# Designing a nanobody against an HxlR family transcriptional regulator

Target, an HxlR family transcriptional regulator: MAVGIQAEGHPGGARRDGFHSDCPGRVLFRHVANRWGVLILTALRHGPLRFAALRDGVDGISEKMLSRNLRDLVRDGLVHREVEPTTPPGVTYSLTPLGEQLAARVHGLLTWVGDHTPDVLAARRRHDEARP

Starting nanobody, numbered sequentially along its chain: QVQLVESGGGLVQAGGSLRLSCAASGFLIFLLRMYWYRQAPGKEREWVAAISEDGDQTEYADSVKGRFTISRDNAKNTVYLQMNSLKPEDTAVYYCYVNFIEKYWGQGTQVTVSA

Structure prediction before any mutation:
Amino acid sequence: MAVGIQAEGHPGGARRDGFHSDCPGRVLFRHVANRWGVLILTALRHGPLRFAALRDGVDGISEKMLSRNLRDLVRDGLVHREVEPTTPPGVTYSLTPLGEQLAARVHGLLTWVGDHTPDVLAARRRHDEARP
Amino acid sequence: QVQLVESGGGLVQAGGSLRLSCAASGFLIFLLRMYWYRQAPGKEREWVAAISEDGDQTEYADSVKGRFTISRDNAKNTVYLQMNSLKPEDTAVYYCYVNFIEKYWGQGTQVTVSA
Repeated sequence: MAVGIQAEGHPGGARRDGFHSDCPGRVLFRHVANRWGVLILTALRHGPLRFAALRDGVDGISEKMLSRNLRDLVRDGLVHREVEPTTPPGVTYSLTPLGEQLAARVHGLLTWVGDHTPDVLAARRRHDEARP
Repeated sequence: QVQLVESGGGLVQAGGSLRLSCAASGFLIFLLRMYWYRQAPGKEREWVAAISEDGDQTEYADSVKGRFTISRDNAKNTVYLQMNSLKPEDTAVYYCYVNFIEKYWGQGTQVTVSA
């Protein structure tokens, strides 16, 4: 817990969430629950990729943005960076075991969204039609 | 797996309008840029328009600027191409396209503009 029992300005009502804007869980969530993080993790589910392959395969990502996202994911222990002994040296990125677990859950979420968008749209229309 | 299905093509007189639709399915579509391409008989496939994942940035080939408008409705997982002031040279099969590791194309929809 980063949230103490004596949270500032929140007496009696007690802890309401396990996240604050700057807590480690929120920071991790921000790295993985954004467009680039999702796309990079998903791309690496198919095996290790070099930087150029990720850049070319994640449509629209700049080298600067790819580098920044990879650095964060490596620091989080979700992606492994390996310098290959080639001439010139190549850098390959892959999912760690922890990263594989997370990427699988992300894939499941995306699959659910893809499968159930029609159901959600139908529910939204029923809700909107019932509004006074 | 990504699947793209175009519709809305047809025969129209020069100066007319058509609206193409691309129904997309797949777990990543709403995170990806989407494109329209076209291929006239005997010619190479050429880029027509692009739209960012949230719809706020669009780009067009010079030959269609001011006449075509790309848009998307991520709630419906659908991309549109509104084609106005159509010319005979716009006659082609129009394809919806997305790239993520693999290149995904729709089956295409025929647009024919008669003089």

All structures and binding effects described here are computed predictions, not measurements.

## CDR1 and its partners in CDR3

What does Gly26Asn + Tyr35Asp do in CDR1?

Prediction: The candidate scores below its parent, the starting design, and cannot be placed reliably on the target. Binder Gly26 has no lasting contact, but Tyr35 hydrogen-bonds to target Asp59. An aspartate there may repel that carboxylate.

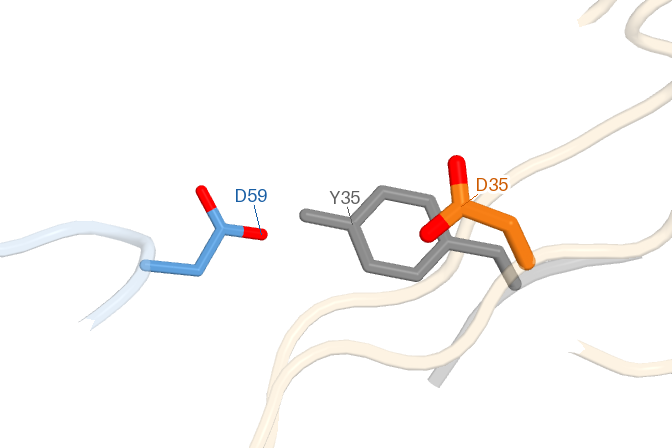
Tyr35Asp near target Asp59, with the old side chain gray, the new one orange and target residues blue. The close-ups each come from a single predicted structure, whose polar contacts are dashed; the discussion ignores those that don't recur across predictions.

How does Leu32Ile + Asn99Lys, spanning CDR1 and CDR3, fare?

Prediction: A large predicted loss, with no dependable binding pose. In the parent, Leu32 rests against target Leu39, while Asn99 only grazes target Asp56, Gly57 and Asp59. Isoleucine branches closer to the backbone and may fit Leu39 poorly.

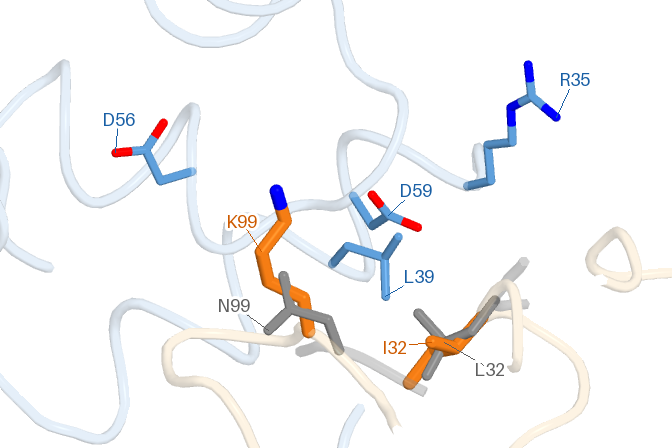
Asn99Lys and Leu32Ile with target Arg35, Leu39, Asp56 and Asp59.

What about Gly26Asn + Leu31Gly?

Prediction: Predicted affinity decreases sharply, and the pose is uncertain. Binder Leu31 lies against target Arg35 and Val38, and its backbone hydrogen-bonds to Arg35. Glycine removes the side chain and may loosen the loop, though Gly26Asn could also contribute.

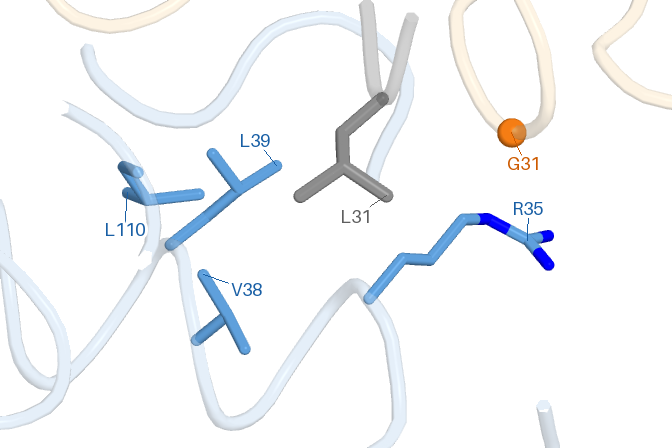
Leu31Gly with target Arg35, Val38, Leu39 and Leu110.

What follows from Leu28Arg + Ile101Leu?

Prediction: The pair is expected to hurt badly, leaving no trustworthy pose. Binder Leu28 touches target Leu39 and Leu110, probably a poor setting for a charge. Ile101, in CDR3, meets target Ala43 and Gly57, and leucine keeps its nonpolar character.

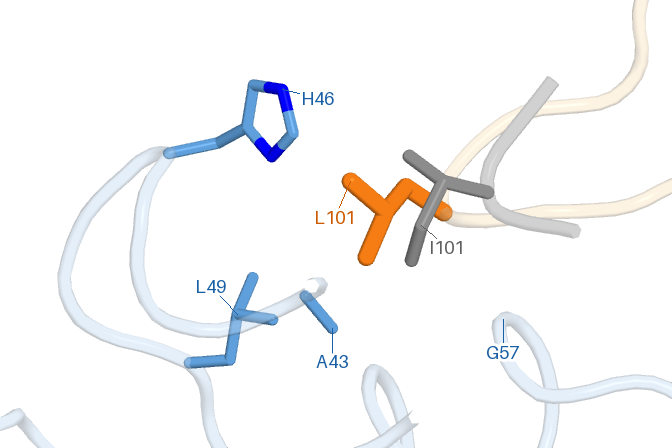
Ile101Leu with target Ala43, His46, Leu49 and Gly57.

What happens with Phe27Leu + Phe100Ile?

Prediction: The candidate scores far below the parent, its placement unresolved. Binder Phe27 covers target Thr42, His107 and Leu110, and Phe100 covers target Leu39, Thr42, Ala43 and Val58. Shrinking both rings may leave too much of this helical surface uncovered.

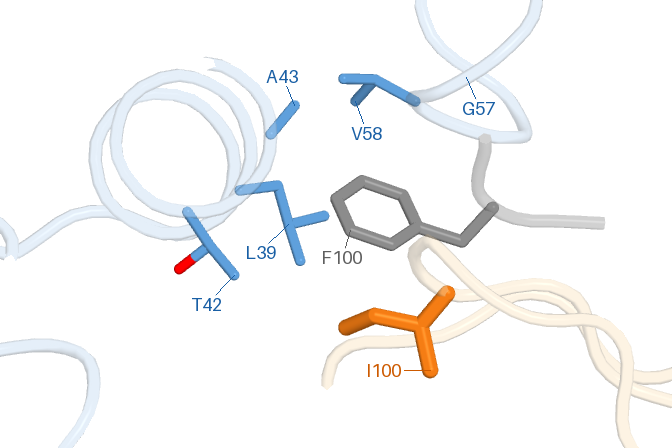
Phe100Ile with target Leu39, Thr42, Ala43, Gly57 and Val58.

And Leu31Val + Tyr35Leu?

Prediction: Strongly deleterious in the model, which settles on no clear pose. Valine has less reach toward target Arg35 and Val38, and leucine's side chain cannot hydrogen-bond to target Asp59. Either could matter, and the starting design remains the parent.

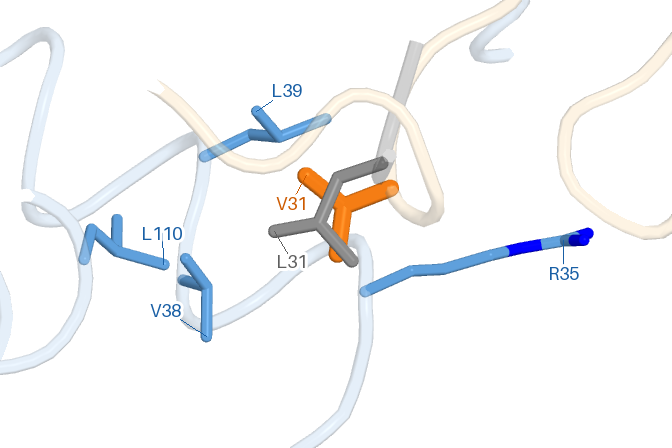
Leu31Val with target Arg35, Val38, Leu39 and Leu110.

## Around target Asp59 and Leu110

What does Phe27Trp + Asn99Lys bring?

Prediction: Predicted affinity increases, and this candidate becomes the parent. Trp27 keeps the contacts with target Thr42, His107 and Leu110, although binder Leu28 loses Leu110. Lys99 now hydrogen-bonds to the backbone of target Asp56, and its positive charge plausibly suits this acidic stretch. Lysine also appeared in the earlier loss with Leu32Ile, which casts suspicion on that isoleucine.

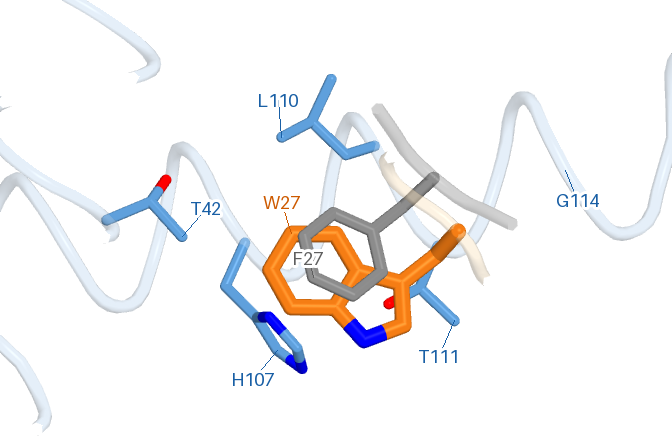
Phe27Trp with target Thr42, His107, Leu110 and Thr111.

How does Arg33Ile + Ile101Leu compare?

Prediction: A predicted gain, and both mutations carry forward. In CDR1, Arg33 only brushes target Arg35 and Asp59, whereas Ile33 sits against Asp59. Leu101 retains target Ala43, Gly57 and the backbone hydrogen bond to Gly57, and also reaches His46. Closer fit at either site may help, and Leu28Arg now looks the likelier cause of the earlier loss involving Leu101.

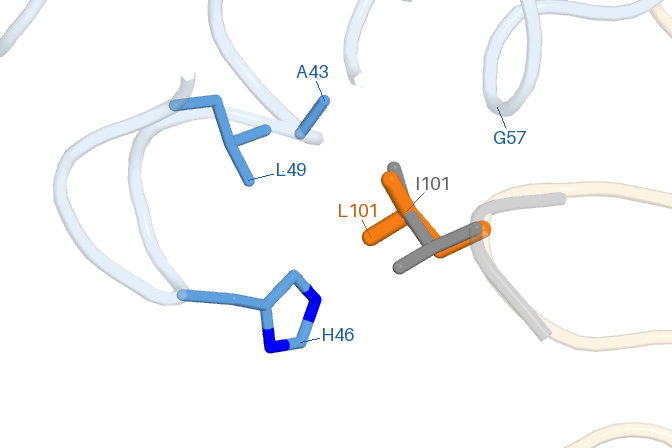
Ile101Leu with target Ala43, His46, Leu49 and Gly57.

What is the effect of Leu28Trp + Leu31Phe?

Prediction: The pair is predicted to be about neutral, so the parent stays. Trp28 gives up target Leu39 and finds no stable partner. Phe31 keeps the leucine's contacts and adds target Leu110, while binder Trp27 gains Val38 and binder Leu32 gains Leu39. These shifts may cancel out.

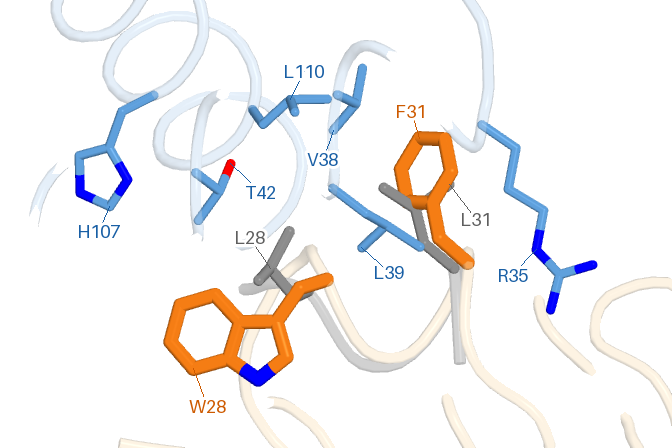
Leu31Phe and Leu28Trp with target Arg35, Val38, Leu39 and Leu110.

Where does Trp27Asn + Tyr35His lead?

Prediction: It scores above the parent and replaces it. Asn27 gives up target Thr42 and His107, stays against Leu110 and hydrogen-bonds to Thr111. His35 preserves the hydrogen bond to target Asp59, with less packing. Binder Leu28 and Leu32 pick up target Leu110 and Leu39, respectively, so smaller side chains may let CDR1 settle more closely.

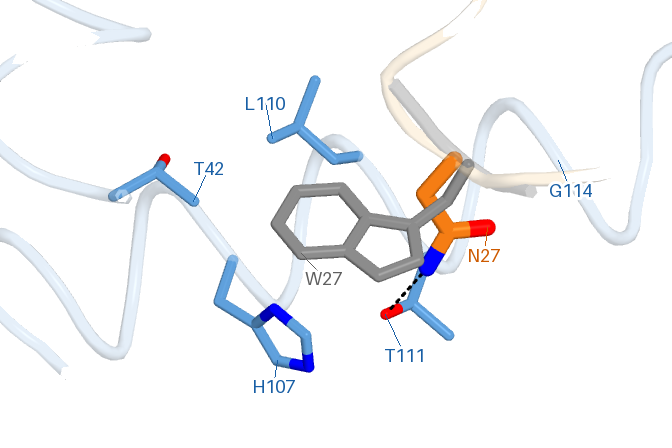
Trp27Asn with target Thr42, His107, Leu110 and Thr111.

## The CDR1 face and neighboring loops

What does Asn27Phe + Glu53His do across CDR1 and CDR2?

Prediction: Predicted affinity falls steeply. Phe27 loses the hydrogen bond to target Thr111 and holds no lasting contact. His53 still touches target Arg35 but lacks the glutamate's salt bridge. Both polar interactions vanish together, so their shares cannot be separated.

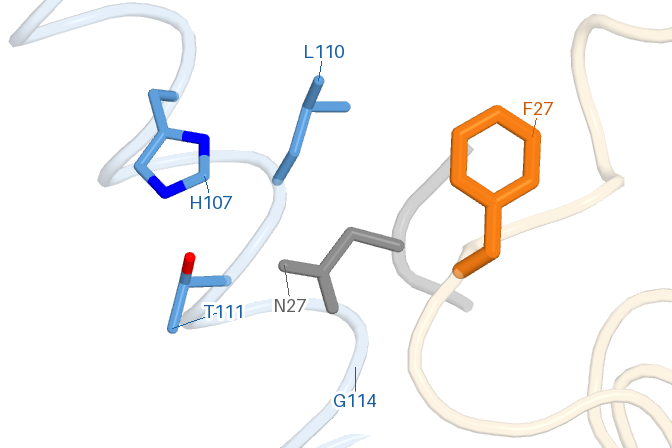
Asn27Phe with target His107, Leu110 and Thr111.

How about Leu28Met + Leu101Asp?

Prediction: A large loss is predicted, without a reliable pose. The parent's Leu28 nestles against target Leu39, Thr42 and Leu110, and Leu101 against target Ala43 and His46. Methionine stays nonpolar, so burying aspartate's charge is the more likely problem.

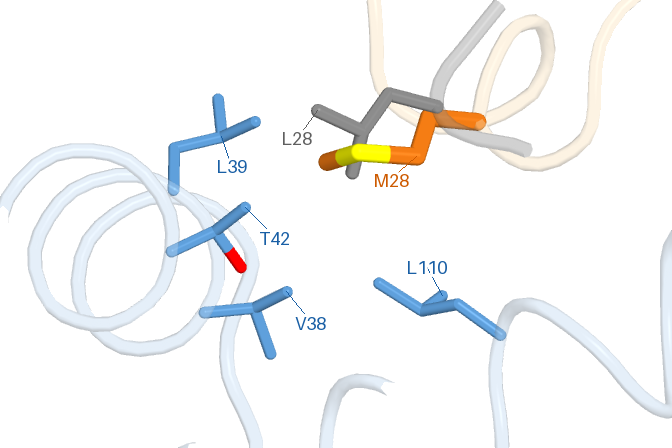
Leu28Met with target Val38, Leu39, Thr42 and Leu110.

What comes of Asn27Glu + Leu32Arg?

Prediction: The candidate scores far below the parent. Glu27 trades target Leu110 and Thr111 for contact and a hydrogen bond with His107. Arg32 leaves target Leu39, as does binder Leu28. The new hydrogen bond apparently cannot offset the disrupted nonpolar patch.

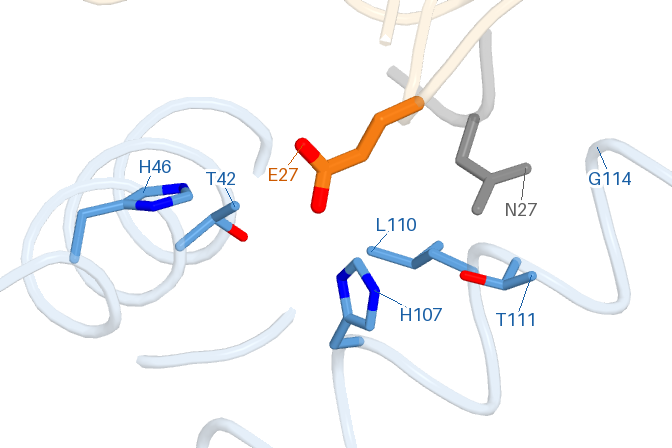
Asn27Glu with target His107, Leu110 and Thr111.

## CDR3 and the helix bearing target Ala43

What does Leu28Phe + Phe100Trp change?

Prediction: It is expected to hurt considerably. Phe28 retains target Thr42 and Leu110 but loses Leu39, and binder Phe30 loses Leu110. Trp100 meets the same target Leu39, Thr42 and Ala43 as before. The added bulk may shift CDR1 without gaining any new partner.

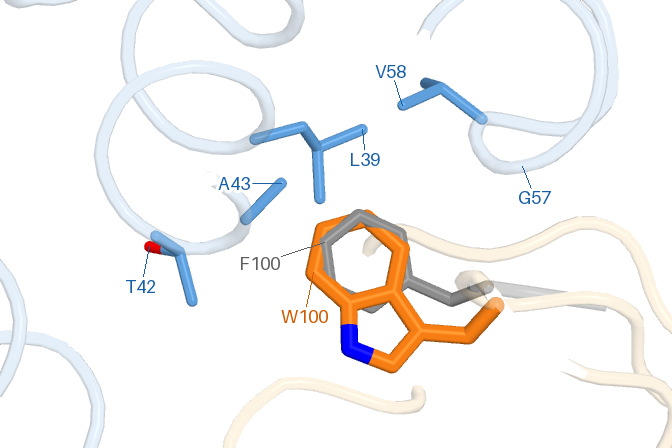
Phe100Trp with target Leu39, Thr42 and Ala43.

And Leu28Phe + Leu101Tyr?

Prediction: The pair is predicted to be strongly deleterious. Phe28 again loses target Leu39. Tyr101 keeps the backbone hydrogen bond to target Gly57 but exchanges Ala43 and His46 for Leu49. Binder Asn27 presses closer to target Thr111, which seemingly does not compensate.

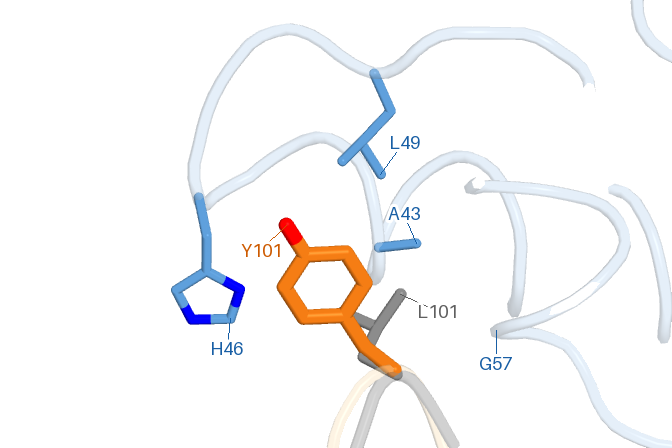
Leu101Tyr with target Ala43, His46, Leu49 and Gly57.

What happens with Asn27Phe + Leu101Ile, which restores two starting residues?

Prediction: Predicted affinity decreases greatly. Phe27 covers target Thr42, His107 and Leu110 but cannot hydrogen-bond to Thr111. Ile101 keeps target Ala43 and the backbone bond, and leans on Gly57 instead of His46. The Thr111 bond, the His46 contact or both may therefore matter.

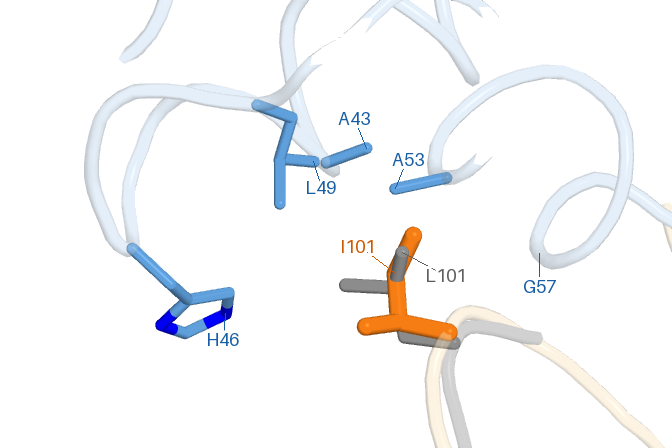
Leu101Ile with target Ala43, His46 and Gly57.

How does Phe100Trp + Leu101Ile fare?

Prediction: It scores far below the parent. Trp100 keeps the phenylalanine's partners, while Ile101 again swaps target His46 for Gly57. These modest contact changes do not fully explain so large a drop.

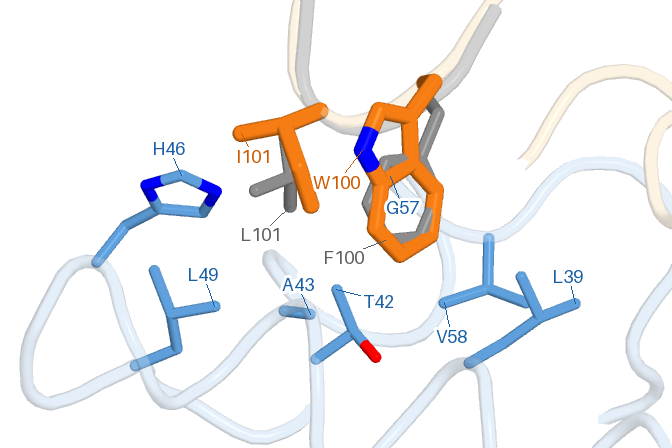
Phe100Trp and Leu101Ile with target Leu39, Thr42, Ala43, His46 and Gly57.

## What this target wants from a binder

The best design carries Phe27Asn + Arg33Ile + Tyr35His + Asn99Lys + Ile101Leu. It scores far above the start, and its interface is modelled with confidence.

Final sequence: QVQLVESGGGLVQAGGSLRLSCAASGNLIFLLIMHWYRQAPGKEREWVAAISEDGDQTEYADSVKGRFTISRDNAKNTVYLQMNSLKPEDTAVYYCYVKFLEKYWGQGTQVTVSA

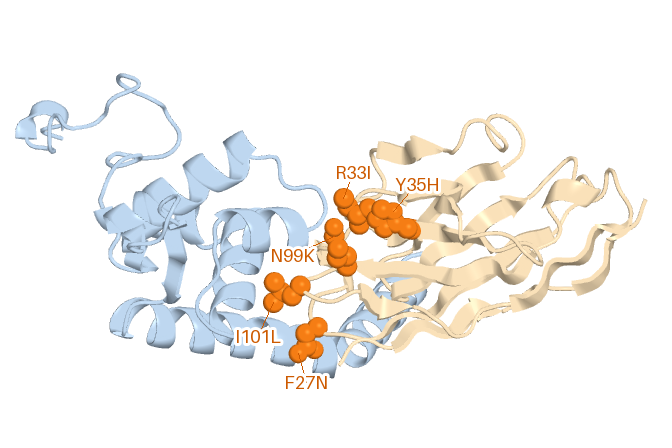
The whole final complex, with the target pale blue, the binder pale orange and side chains that differ from the start as orange spheres.

The predictions favor a nonpolar center against the target's helices. Binder Leu28, Leu31, Leu32 and Phe100 surround target Leu39, Phe30 meets target Leu110, and Leu101 reaches target Ala43 and His46. Backbone hydrogen bonds tie binder positions 31 and 101 to target Arg35 and Gly57.

Around that center, they favor matched polar groups: binder Asn27 for target Thr111, Glu53 for target Arg35, a hydrogen-bond donor such as His35 for target Asp59, and Lys99 for the target's Asp56 backbone. Binder Ile33 also rests against Asp59.

Mutations were tested in pairs, so individual preferences remain inferences. The predictions disfavor charges at binder positions 28, 32 and 101, smaller side chains at 31, and aspartate or leucine at 35. Extra bulk at 28, 100 or 101 brings no predicted gain, so leucine, phenylalanine and leucine, respectively, remain the favored choices.